A nanobody on a DNA repair methyltransferase, one edit at a time

The target is methylated-DNA--protein-cysteine methyltransferase, a protein that repairs alkylated DNA, from the Terrabacteria group; the chain used here may be one domain of it. The binder is a nanobody.

Target sequence: MSIAYYDSPVGLLLIEERYGKIVRITNEDYRVHNDESNEVLDEAIKQLDEYFNGKRFEFDLPIEVNGTPYMLKVWNELLKIPYGETISYQELARRVGNEKGARSAGGACGKNNIIIVIPCHRVIGKNGKLTGYTGGLNIKAKLLDLEYKYISE

Starting nanobody sequence: QVQLVESGGGLVQAGGSLRLSCAASGRTLSTYNVAWFRQAPGKEREFVAAVSRNKLFLYADSVKGRFTISRDNAKNTVFLQMNSLKPEDTAVYYCAAAEDLNFGPFEADYAYWGQGTQVTVSS

Every structure and outcome below is computed, not measured: a variant is called a stronger or weaker binder according to how its interface scores in a predicted structure.

In the starting model, CDR2 of the nanobody lies along a target strand. Binder residues K55, F57 and Y59 form backbone hydrogen bonds with target residues I63, V65 and G67, much as neighboring strands in a sheet do. Their side chains add to this: K55 makes a salt bridge with D60 of the target, F57 covers K21 and E64, and Y59 rests on E64 and N66. Binder L56 reaches I63 and L79, while L58 and the framework residue F47 meet L72 on a target helix. CDR3 covers the same helix, with P105 and F106 against P69 and K73, and D109 in a salt bridge with K73. Framework residues D61 and K64 hydrogen-bond to N66 at the edge. This design is the first baseline, and each variant is compared with the best design so far.

The first variant carries F57->D in the middle of CDR2. In the baseline, F57 lies over target residues K21 and E64 while its backbone pairs with I63 and V65. The edit is predicted to be strongly deleterious, and the model no longer places the binder reliably, so there are no new contacts to interpret. A likely reason is that a small, negatively charged side chain is a poor replacement for a broad aromatic one beside the acidic E64.

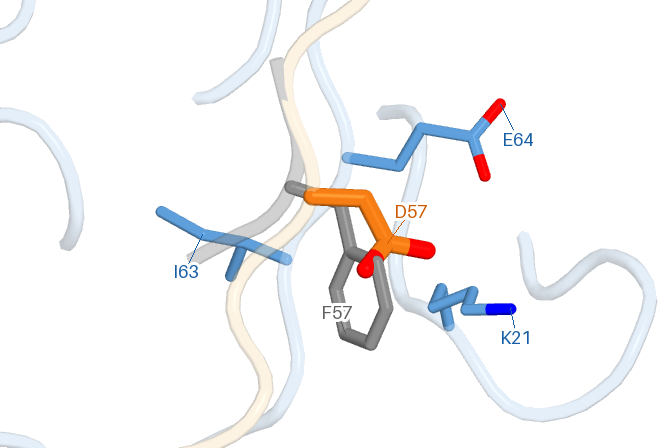
Close-up of F57->D laid onto the earlier design's pose, with the old side chain in gray, the new one in orange and target residues K21, I63 and E64 in blue. Throughout, dashed lines are the polar contacts of just the one model drawn; the text counts only contacts that most of the models share.

Next comes K55->M, also in CDR2. K55 forms the salt bridge with target D60, touches P62 and shares a backbone hydrogen bond with I63. Predicted binding is far weaker, and again the pose cannot be trusted. Methionine is long enough to resemble lysine in size but has no charge, so the loss of a partner for D60 is the probable cause.

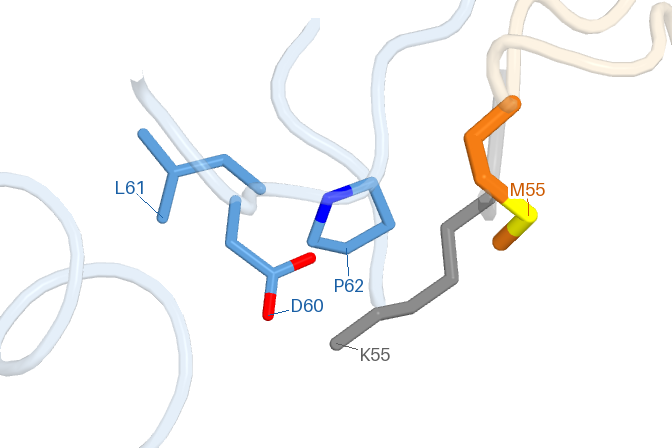
Close-up of K55->M with target residues D60, L61 and P62.

The third variant returns to position 57 with F57->V, still starting from the original design, where the phenylalanine covers K21 and E64. It scores far below the baseline, with no dependable placement on the target. Valine is hydrophobic, as phenylalanine is, so hydrophobic character alone does not seem to be enough here; the size and aromatic face of F57 probably matter.

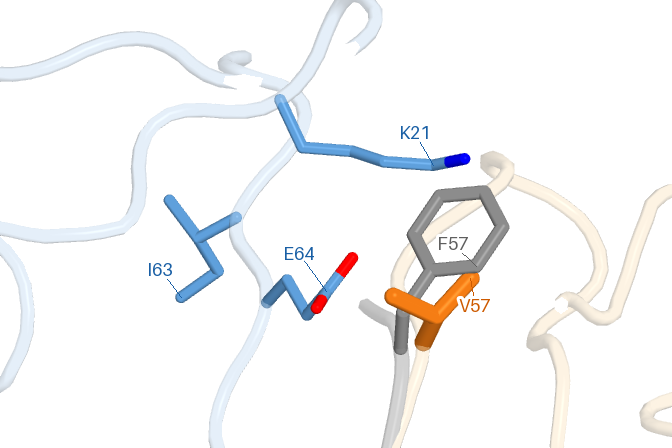
Close-up of F57->V laid onto the earlier design's pose, with target residues K21, I63 and E64.

K55->A changes the lysine that pairs with target D60 and rests on P62. The edit is predicted to impair binding severely, and the model gives no settled pose. Alanine removes both the charge and the length of the side chain. Together with K55->M, this suggests that the positive charge is important.

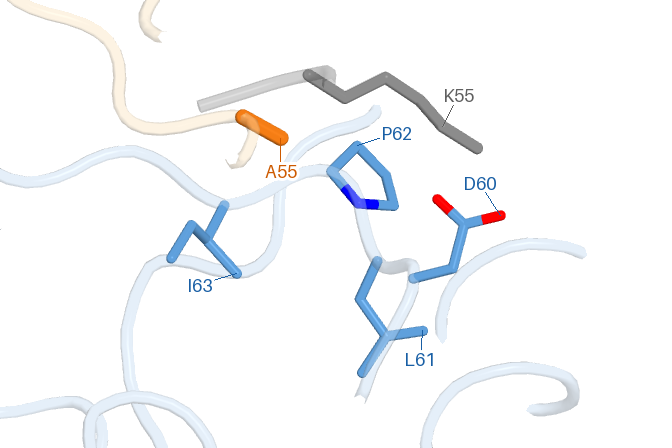
Close-up of K55->A with target residues D60, L61, P62 and I63.

L58->V shortens a CDR2 side chain that sits against L72 on the target helix. This variant scores far above the baseline and becomes the new one. V58 still touches L72, but the whole pose shifts: binder S52 and N54 now hydrogen-bond to N76, and N54 also meets L79. In exchange, F47 leaves L72, and K55 loses its contact with P62 and its backbone bond to I63. The smaller valine may allow this closer approach to the helix, though the shift makes it hard to say how much of the gain comes from the side chain itself.

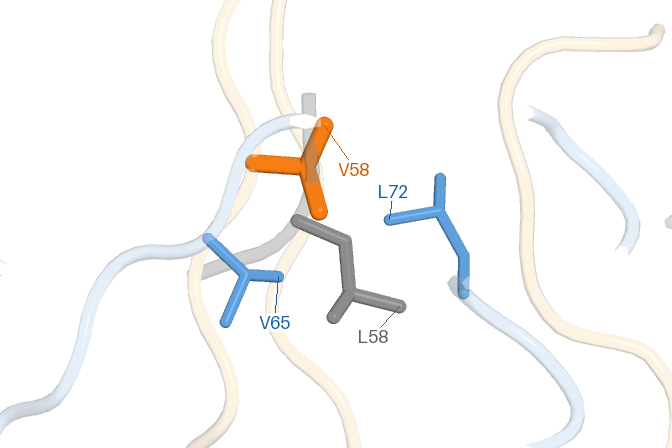
Close-up of L58->V with target residues V65 and L72.

The sixth variant has F103->I in CDR3. In the shifted pose, F103 lies against L72 and N76 of the target helix. The variant scores below the baseline, which is kept. I103 touches the same two residues and D100 gains a backbone hydrogen bond to N76, but L56 of the binder loses W75. The likely shortfall is that isoleucine, though hydrophobic, lacks the flat aromatic ring.

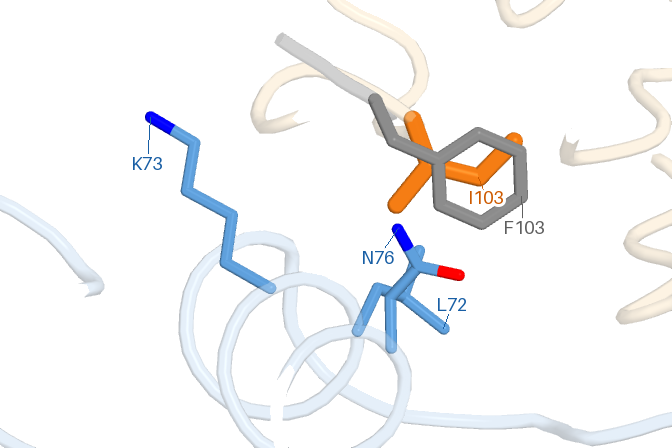
Close-up of F103->I with target residues L72, K73 and N76.

F103->M tests the same place, again replacing the ring that rests on L72 and N76. Here predicted binding is much weaker. M103 keeps only a marginal contact with L72 and none with N76, and L56 again loses W75. A flexible, unbranched side chain appears to be a poorer stand-in for the aromatic ring than isoleucine is.

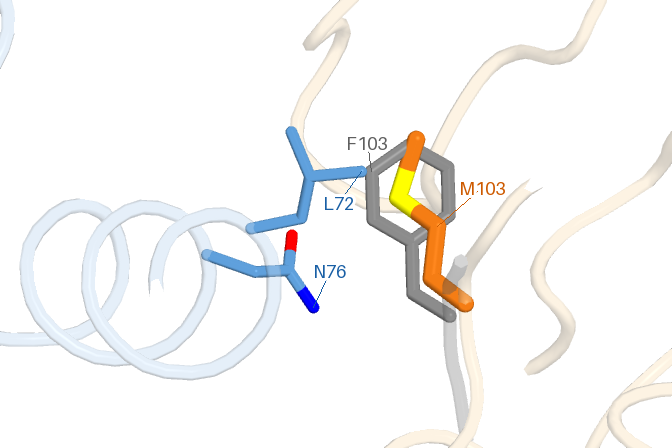
Close-up of F103->M with target residues L72 and N76.

N54->Y is in CDR2, where N54 hydrogen-bonds to target N76 and touches L79. The edit is predicted to be neutral, and the baseline stays. Y54 gives up the bond to N76 but covers L79 and K80; elsewhere, K55 recovers its backbone bond to I63, D100 makes one to K80, and P105 reaches L72. The tyrosine's larger surface probably offsets the lost hydrogen bond.

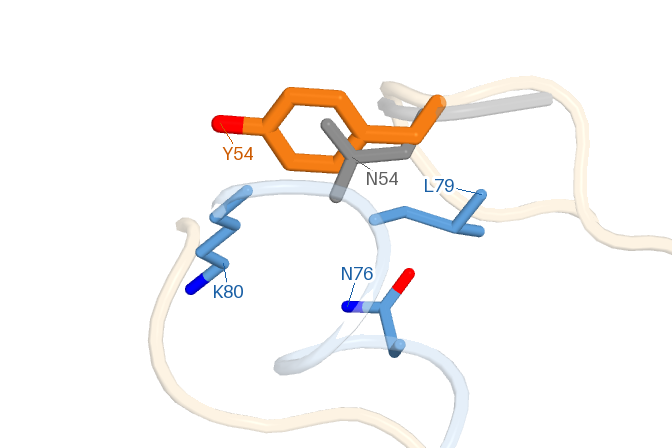
Close-up of N54->Y with target residues N76, L79 and K80.

G104->I puts a bulky side chain into CDR3 at a glycine that makes only slight contact with target L72. The result is a large drop in predicted binding. I104 finds no lasting contact of its own, S52 and N54 both lose their hydrogen bonds to N76, and L56 loses W75, although K55 regains its backbone bond to I63. Bulk at this position probably pushes the loops away from the helix.

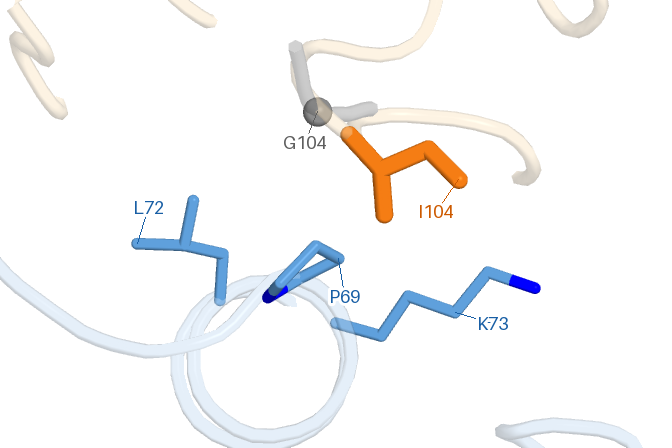
Close-up of G104->I with target residues P69, L72 and K73.

L101->N changes a CDR3 leucine that rests on V96 of the target. The edit is predicted to be beneficial and is carried forward. N101 leaves V96 and comes only lightly against E77 and K80, while D100 beside it gains a backbone hydrogen bond to K80. A polar side chain plausibly suits these charged surroundings better than a greasy one.

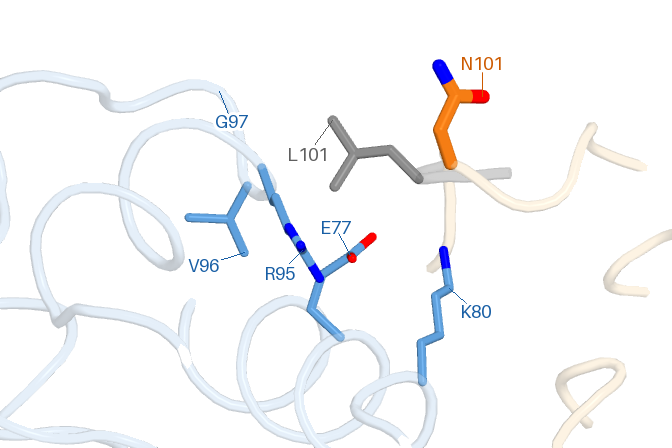
Close-up of L101->N with target residues E77, K80, R95, V96 and G97.

F106->E, also in CDR3, replaces a phenylalanine that sits against target P69. The variant scores above the baseline and takes its place. E106 still touches P69, and no other contact changes, so the contacts do not explain the gain. The new negative charge lies on the side of the interface that holds the positive K73, which may help, but no direct pairing is seen.

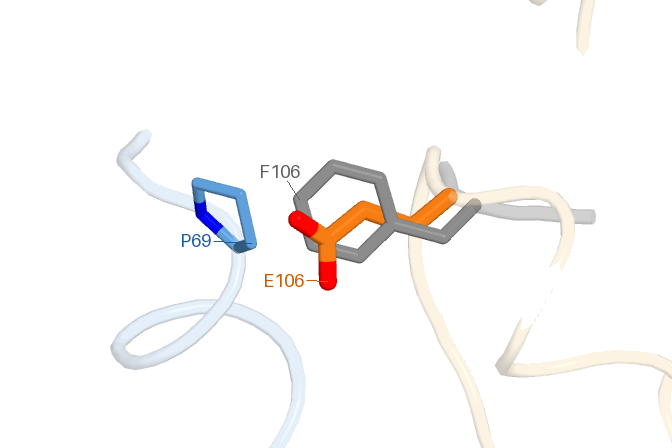
Close-up of F106->E with target residue P69.

N54->Y is tried again, now on a baseline that also carries L101->N and F106->E. As before, N54 bonds to N76 and touches L79. The edit makes no real difference to predicted binding and is not kept. Y54 once more trades N76 for contact with L79 and K80, and K55 regains its backbone bond to I63. The same balance of surface gained against hydrogen bond lost seems to hold.

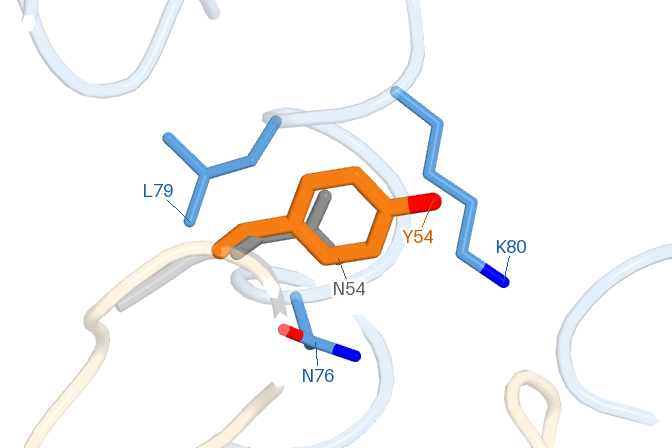
Close-up of N54->Y on the later baseline, with target residues N76, L79 and K80.

K55->R exchanges one positive side chain for another at the salt bridge with D60. It is predicted to be neutral, so the lysine remains. R55 keeps the salt bridge, and it also touches P62 and forms the backbone bond to I63, yet these additions bring no clear gain. Preserving the charge is the likely reason that this edit is tolerated where methionine and alanine were not.

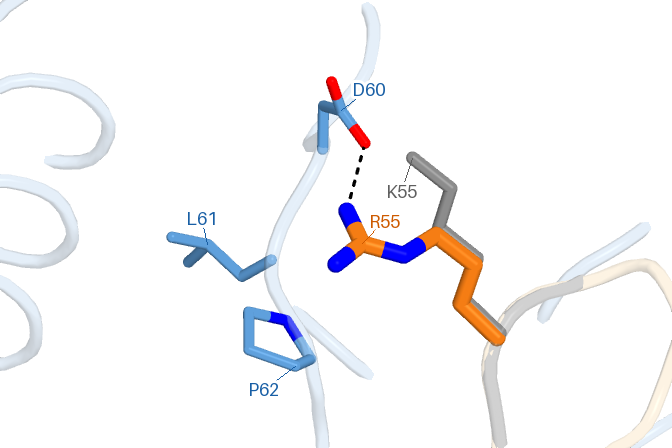
Close-up of K55->R with target residues D60, L61 and P62.

Y59->D alters the CDR2 tyrosine that lies against target E64. Predicted binding falls far below the baseline. D59 brings a negative charge close to the negative E64; K64 of the binder forms a salt bridge with E64, but D100 loses its own with K80. Repulsion between like charges is the simplest explanation.

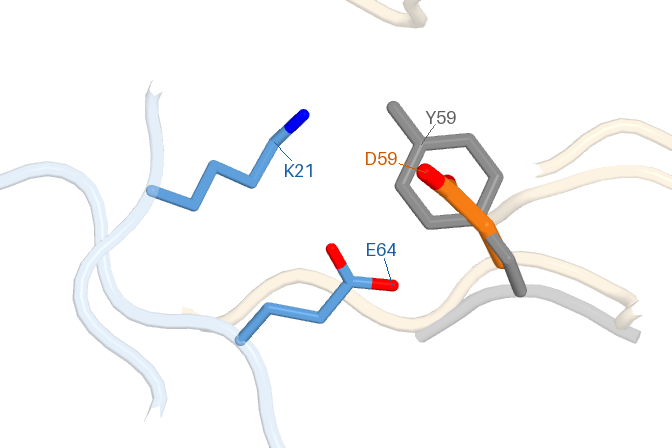
Close-up of Y59->D with target residues K21 and E64.

The last variant is S52->N in CDR2, where S52 hydrogen-bonds to target N76. The edit is predicted to improve binding and joins the baseline. N52 keeps the bond to N76, and K55 now touches L61 and P62 and pairs with I63 through its backbone. N54 loses its bond to N76, and L56 its contact there. The longer amide side chain may hold N76 well enough to let the neighboring loop settle along the strand.

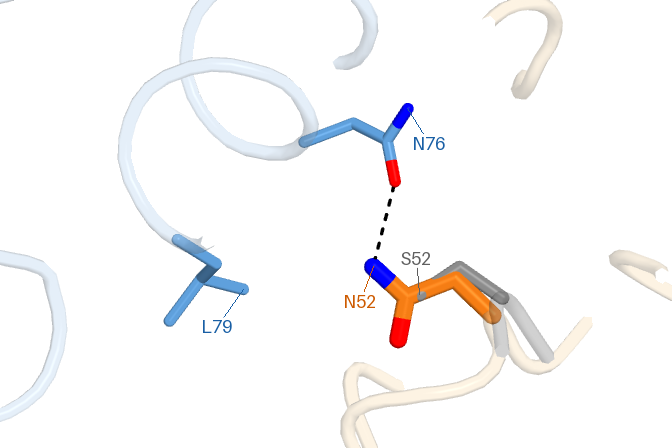
Close-up of S52->N with target residues N76 and L79.

The best design overall is therefore the starting nanobody with L58->V/L101->N/F106->E/S52->N, and it scores far above the start.

Final nanobody sequence: QVQLVESGGGLVQAGGSLRLSCAASGRTLSTYNVAWFRQAPGKEREFVAAVNRNKLFVYADSVKGRFTISRDNAKNTVFLQMNSLKPEDTAVYYCAAAEDNNFGPEEADYAYWGQGTQVTVSS

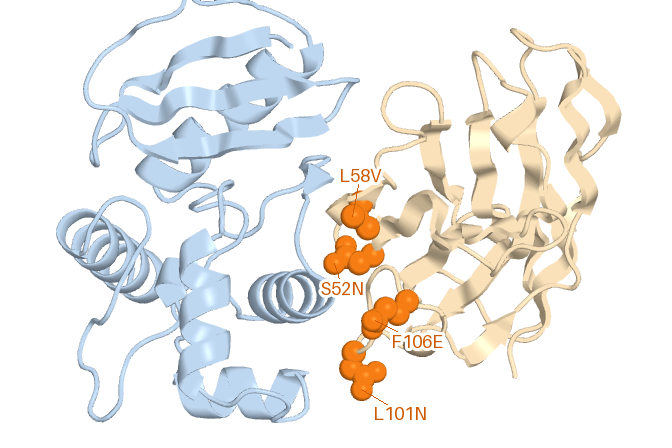
The whole final complex, with the target in pale blue, the binder in pale orange and the side chains that differ from the start as orange spheres.

For this target, the predictions favor a binder whose CDR2 runs along the strand at I63 to V65 while CDR3 covers the helix from P69 to K80. Position 55 needs a positive side chain for D60: lysine and arginine serve about equally, and uncharged replacements fail. Position 57 wants a large aromatic over K21 and E64, and position 59 should not carry a negative charge next to E64. At 58, compact valine is favored over leucine against L72, though a shift of the whole pose came with it. Asparagine at 52 suits N76, while 54 accepts asparagine or tyrosine. In CDR3, position 103 favors phenylalanine over isoleucine, and more so over methionine, and isoleucine in place of the glycine at 104 is best avoided. Polar asparagine at 101 and acidic glutamate at 106 are each favored over the hydrophobic residues they replaced, the latter for reasons the contacts leave open.